# Shaping a minibinder for an archaeal cyclophilin-like protein

The target is an archaeal cyclophilin TM1367-like domain-containing protein.

Target sequence: MVEKMSSRVPIRFIIEGLGVAKGEVIRHLAPRTVDSILRAMPLEGRAAVWKKKIYFQIPIKGGKEKSKRFVEEGTIAYWPMGAALCVFYGSMVAYSPVNPIGRITKKLELFTKVKNGTKIKVEIIRKI

Starting minibinder: DFARREFEAIMRDNIGDLLKEARERGDRRLFRELLALRREFREDVASGGSLRHLQRVFSRVMRVLNRLQ

Structure prediction before any mutation:
């Protein structure tokens, strides 16, 4: 079976001590950013918390791509200034613009319980 | 620059939170390391250091965070 090349790629967040959340990355939101992130999967790091987001640094370099300052609850985004993957568990204005790349689809509430240092792994959900 | 000032606020709050965590854990080595990073951060902000330099300090703070359990 040829590897799926769809515009929407399902992913999971394995959150130490809390459980598993699901989301999807969406290529047309930020094609170059999404491609770079998918090539780097699986990702892992220890989260930092700021206001209504969690983030951890990832091993990609990227600039602004269709970036926004207002971010809706449930958004998955890349933050160029911090070189980090972010999950917003509440709507907020980010003066440091982010590249939206997808959304959390299940168990967004787990991110409200994330603390500084919580280990997070992110991987593609592959179909059999 | 609002983006820079927001970045500085994020770093200040996260360093502060990590110092509090290190104190609560009684981790003296971690606490001293974080104090050194806070000093470096404050010096960079006061001197008007480049955004790239601030980003390097941020990366070191994030590496400290990777050692929390």
């Amino acid at each position: 079976m040829v590897e799926k090349m769809s515009s929407r790629v399902p992913i999971r967040f394995i959150i130490e001590g809390l459980g598993v959340a699901k989301g999807e990355v969406i290529r047309h939101l930020a094609p170059r950013t999404v491609d770079s992130i998918l090539r780097a999967m699986p990702l892992e790091g220890r989260a930092a918390v700021w206001k209504k987001k969690i983030y951890f640094q990832i091993p990609i370099k990227g600039g602004k791509e269709k970036s926004k300052r207002f971010v809706e609850e449930g958004t998955i985004a890349y933050w160029p200034m911090g070189a980090a993957l972010c999950v917003f568990y509440g709507s907020m204005v980010a003066y440091s613009p982010v590249n939206p790349i997808g959304r959390i689809t299940k168990k967004l509430e787990l991110f409200t319980k994330v603390k500084n240092g919580t280990k997070i792994k992110v991987e593609i959900i592959r179909k059999i | 620059d609002f983006a820079r000032r927001e970045f500085e606020a994020i770093m200040r709050d996260n360093i502060g939170d990590l110092l509090k965590e290190a104190r609560e854990r009684g981790d003296r080595r971690l606490f001293r390391e974080l104090l050194a990073l806070r000093r470096e951060f404050r010096e960079d902000v006061a001197s008007g250091g480049s955004l790239r330099h601030l980003q390097r300090v941020f990366s070191r703070v994030m590496r400290v965070l990777n050692r929390l359990q």

All structures and binding effects here are computed rather than measured, and the predictions may be mistaken.

## Along the first and third helices

Q: What happens with Q55F, in the binder's third helix?

A: This candidate is predicted to bind far worse than the starting design. Binder Q55 hydrogen-bonds to the backbone of target M81, and with phenylalanine there the complex has no reliable predicted arrangement. The ring cannot make that bond and may be too bulky for the spot. The starting design remains the current lead.

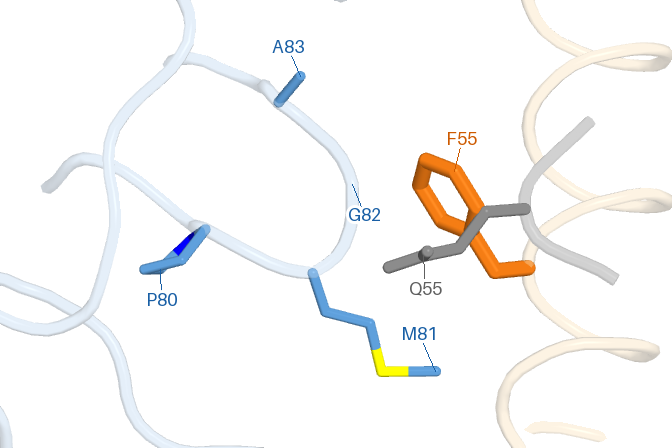
Q55F beside target P80, M81, G82 and A83, with the old side chain gray, the new one orange and target residues blue. Here and below, any dashes link polar atoms that lie close in one sampled model; only those that persist from model to model count as bonds in the text.

Q: How does E6T, in the first helix, fare?

A: It comes out far behind in the prediction. Binder E6 lies against target A94 and Y95 and hydrogen-bonds to the backbone of Y95 and S96, while the threonine candidate cannot be placed with confidence. Threonine is polar too, but probably too short to reach that loop.

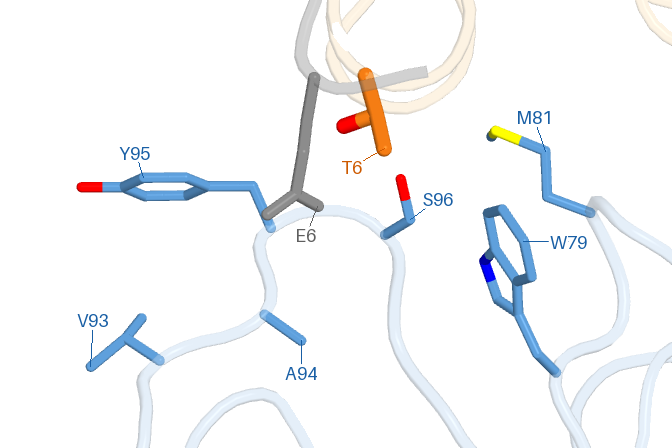
E6T, laid onto the earlier design's pose, near target A94, Y95 and S96.

Q: What does L68F do in the binder's C-terminal loop?

A: It is predicted to bind far better. The backbone of binder L68 hydrogen-bonds to target R46, whereas F68 only grazes target G117. A larger ring may cover this edge of the site better, but the contacts do not explain so large a gain. L68F is carried forward into the current lead.

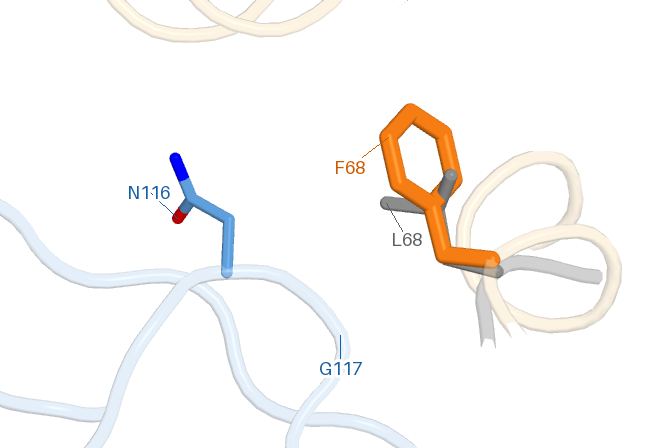
L68F next to target N116 and G117.

Q: What about lengthening an acidic side chain in the first helix with D13E?

A: The candidate comes out behind in the prediction. In the current lead, binder D13 both rests against target W50 and hydrogen-bonds to it. E13 keeps the contact but loses the bond, suggesting that the extra carbon moves the carboxylate out of line with the indole NH. D13 stays.

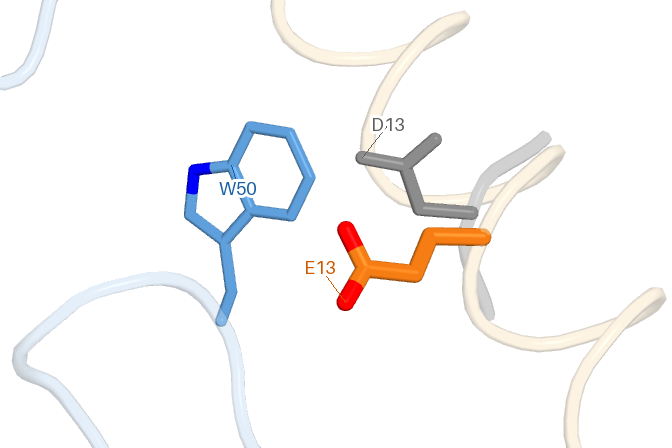
D13E beside target W50.

## Around target R46, N116 and G117

Q: How does the first helix take L18F?

A: The substitution is predicted to be advantageous. Binder L18 hardly reaches target N116, but F18 settles against it, and binder F68 now contacts N116 too. A flat ring plausibly offers the asparagine more surface than leucine does. The current lead now carries L18F/L68F.

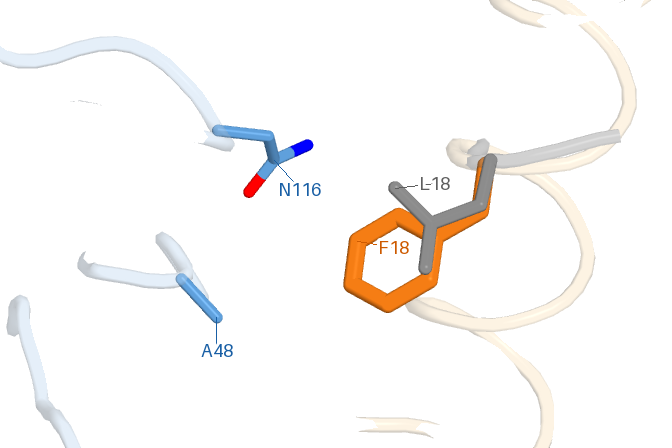
L18F with target A48 and N116.

Q: What comes of L65Y, near the end of the third helix?

A: It is predicted to be tolerated, with no clear change. Binder L65 sits against target R46, A48, N116 and G117. Tyrosine keeps the last two and adds a hydrogen bond to the N116 backbone, but binder M62 loses target A48 and binder F68 loses target N116. The new bond may simply offset the lost packing, and L65 is retained.

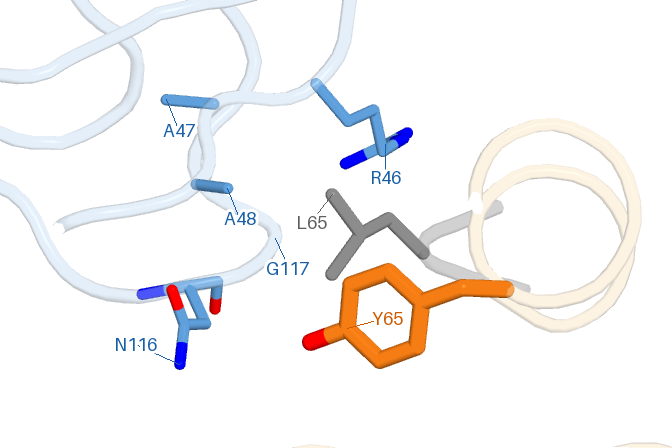
L65Y among target R46, A47, A48, N116 and G117.

Q: What is the effect of F68A in the C-terminal loop?

A: Predicted binding is far worse. In the current lead, binder F68 covers target N116 and G117, and with alanine no dependable binding arrangement emerges. Together with the leucine comparison, this suggests that the position benefits from a large nonpolar side chain. F68 stays.

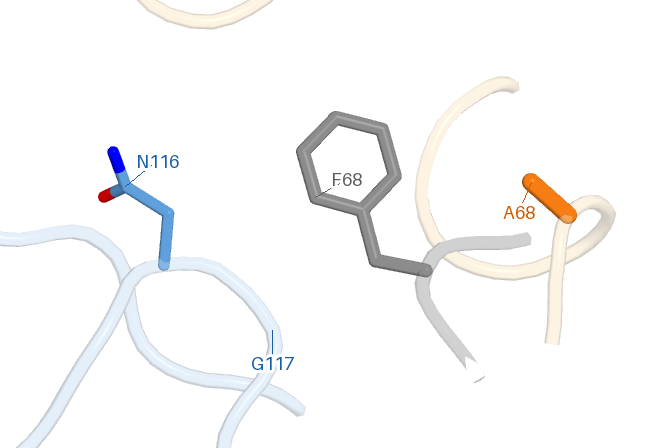
F68A, laid onto the earlier design's pose, beside target N116 and G117.

Q: Where does N66L, in the third helix, land?

A: It lands behind the current lead in the prediction. Asparagine and leucine both make only glancing contact with target R46, so these contacts do not explain the drop. Binder N66 does hydrogen-bond to the R46 backbone in the starting design, an option that a leucine side chain would remove.

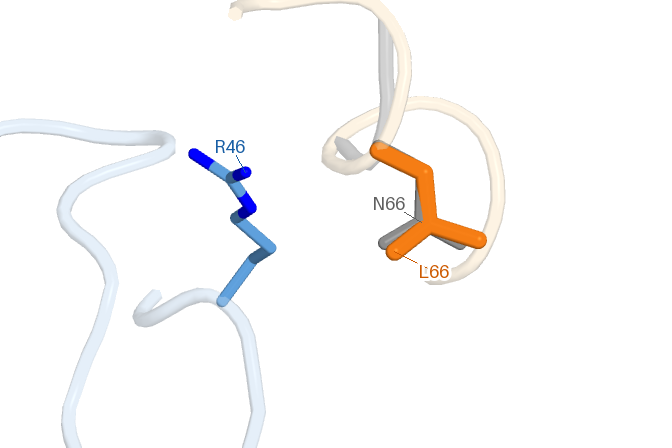
N66L next to target R46.

Q: What happens when F18S puts a small polar residue in the first helix?

A: This is predicted to be highly damaging. Binder F18 leans on target N116, while the serine candidate has no convincing modelled position on the target. Phenylalanine ranks above leucine here and serine fares poorly, which fits a need for reach and nonpolar surface.

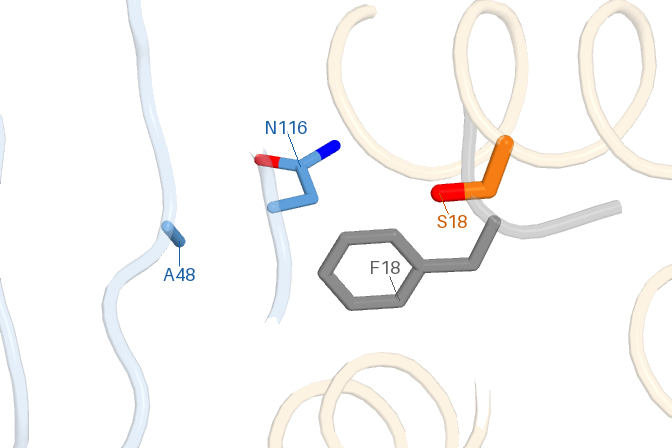
F18S near target A48 and N116.

Q: And D17N, one position earlier in the same helix?

A: The prediction puts it far behind. Either side chain just brushes target N116, but contacts shift elsewhere. Binder E6 loses touch with target W50, binder D13 loses its hydrogen bond to W50, and binder N14 loses its bond to the backbone of target V49. Binder A9 gains contact with W50. Removing the charge may change how the helix sits, though the local contacts do not show why.

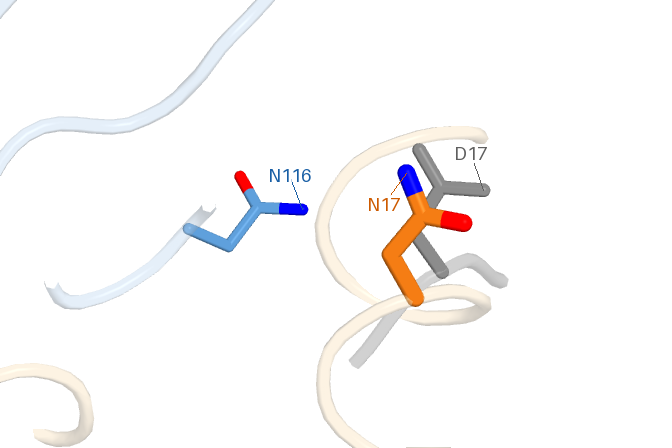
D17N beside target N116.

## The target's aromatic patch and flanking loops

Q: How does E6A compare with the current lead?

A: It is predicted to bind far worse. Binder E6 contacts target W50, A94, Y95 and S96 and hydrogen-bonds to the backbone of the last two. Alanine still touches Y95 and S96 but makes neither bond, and binder A3 loses contact with S96. Both this candidate and E6T suggest that the loop needs glutamate's length and its carboxylate.

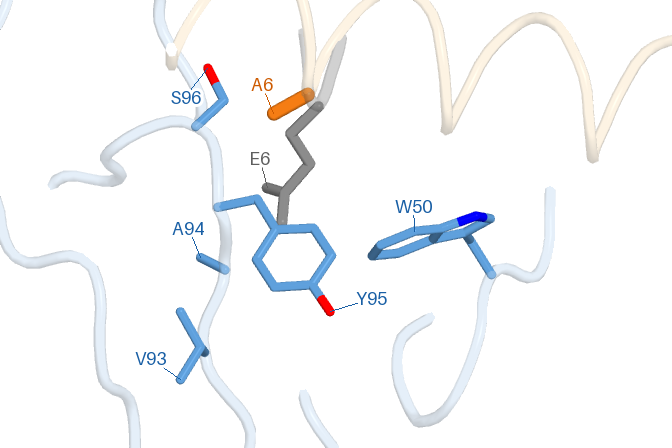
E6A with target W50, V93, A94, Y95 and S96.

Q: What does F58H do in the middle of the third helix?

A: It comes out about level in the prediction. Binder F58 nestles among target Y55, Q57, W79 and G82, and histidine trades that packing for a hydrogen bond to Q57. The polar contact may compensate for the smaller ring. The current lead keeps F58.

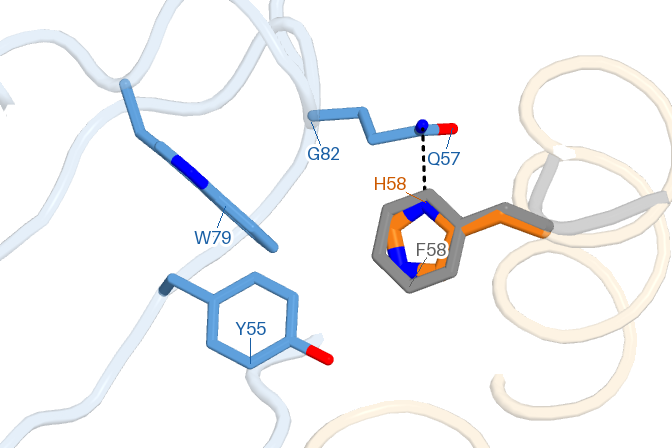
F58H among target Y55, Q57, W79 and G82.

Q: What about E21L, farther along the first helix?

A: This candidate is predicted to bind better. Binder E21 has no consistent contact with the target, whereas leucine lies against target N116. Binder N66 also regains its hydrogen bond to the backbone of target R46, although binder M62 loses target A48 and binder F68 loses N116. As at position 18, nonpolar surface beside N116 seems to help. The current lead becomes L18F/E21L/L68F.

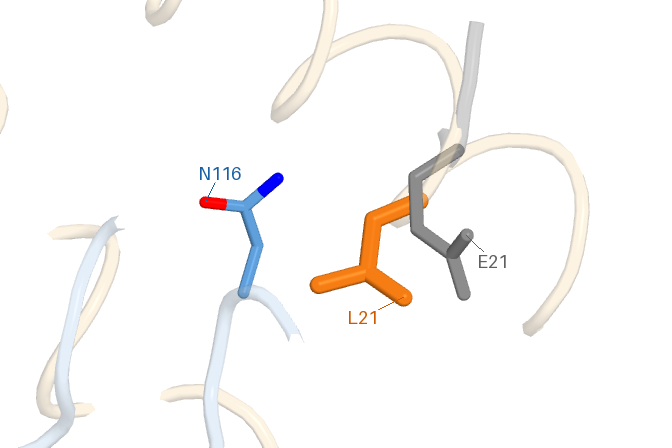
E21L next to target N116.

Q: How does F58H fare with L21 in place?

A: Here it comes out behind in the prediction. Binder H58 hydrogen-bonds to target Y55 and touches Y55 and W79, but gives up phenylalanine's contacts with target Q57 and G82.

The first helix changes its contacts too. Binder F2 meets target R69, binder R5 meets target Y95, and binder E6 forms a salt bridge with target K53. Meanwhile E6 loses target A94 and its bond to the Y95 backbone, and binder A3 loses target S96. The disturbed hold on that loop may explain why the same substitution fares differently in this background. F58 stays.

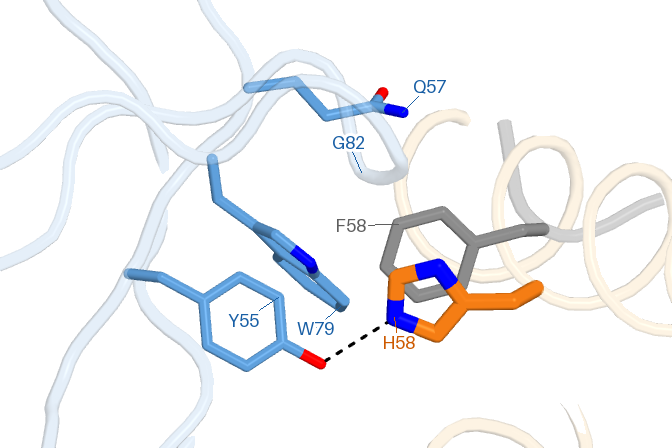
F58H in the design carrying L21, with target Y55, Q57, W79 and G82.

Q: What happens when F7Y adds a hydroxyl to a ring in the first helix?

A: Predicted binding is essentially unchanged. Both rings lie against target W79 and M81, and tyrosine adds a hydrogen bond to the M81 backbone. That bond may only repay the cost of taking the hydroxyl out of water. The substitution is not carried forward.

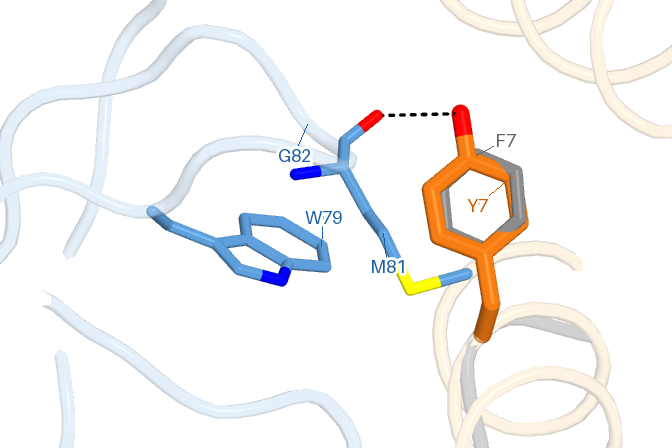
F7Y beside target W79, M81 and G82.

Q: How does A3G, near the binder's N-terminus, turn out?

A: It is predicted to be tolerated, with no clear gain or loss. Binder A3 rests on target S96, while glycine only skims target M81, Y95 and S96. The methyl group appears to contribute little, and the current lead is unchanged.

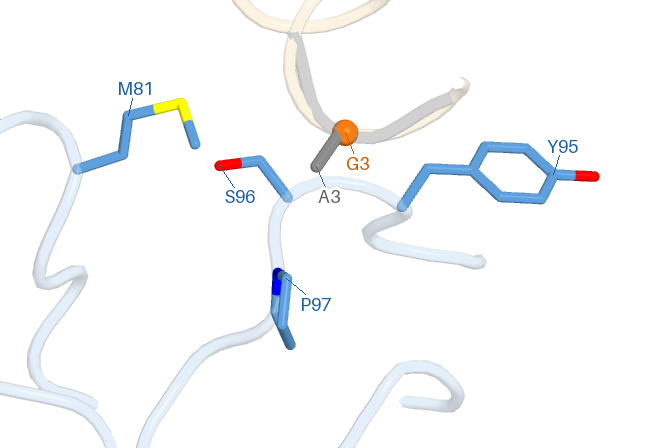
A3G near target M81, Y95, S96 and P97.

Q: What is the effect of L65D in the third helix?

A: The candidate is predicted to bind far worse. Binder L65 contacts target R46, A48 and G117, and aspartate keeps only G117, forming no salt bridge with R46. Binder D17 gains a hydrogen bond to target N116, but binder E6 loses target W50, and binder D13 and N14 lose their bonds to W50 and the target V49 backbone, respectively. Since tyrosine is tolerated here, the site probably favors bulk and nonpolar surface over a short, charged side chain.

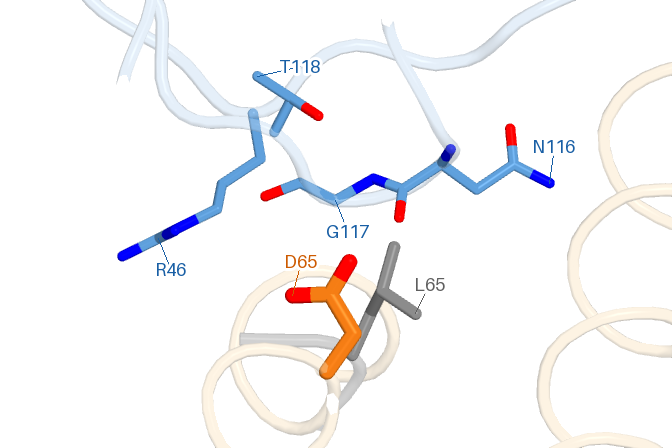
L65D, with the old binder laid onto the new pose, near target R46, N116, G117 and T118.

## The whole interface

The best design overall carries L18F/E21L/L68F. It is predicted to bind far better than the start, and its interface is modelled with confidence.

Final sequence: DFARREFEAIMRDNIGDFLKLARERGDRRLFRELLALRREFREDVASGGSLRHLQRVFSRVMRVLNRFQ

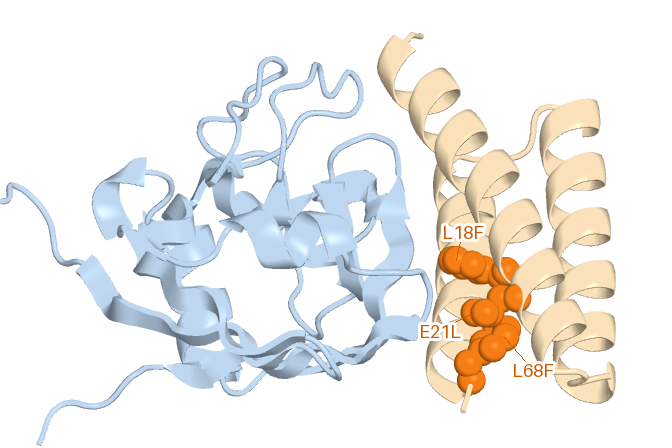
The final complex, with the target pale blue, the binder pale orange and the side chains of L18F/E21L/L68F as orange spheres.

The predictions favor a binder that combines a nonpolar center with precisely placed hydrogen bonds. In the center, binder F7, I10, F58 and M62 cover target W50, Y55, Q57, W79 and M81. Position 7 also accepts tyrosine, while phenylalanine is more dependable than histidine at 58.

Among the polar positions, the predictions favor glutamate at binder position 6 for the backbone of target Y95 and S96, aspartate at 13 for target W50, glutamine at 55 for the backbone of target M81, and asparagine at 66 near target R46. Binder N14 bonds to target V49 and Y55, though no candidate varies it, and binder D17 is preferred to asparagine despite little direct contact.

Around target A48, N116 and G117, large nonpolar side chains come out ahead: phenylalanine at binder positions 18 and 68, leucine at 21, and leucine or tyrosine at 65. The predictions argue against shrinking 18 or 68, putting aspartate at 65, or changing the reach or chemistry of the favored polar residues. An added hydrogen bond does not by itself improve predicted binding, especially when packing is lost in exchange.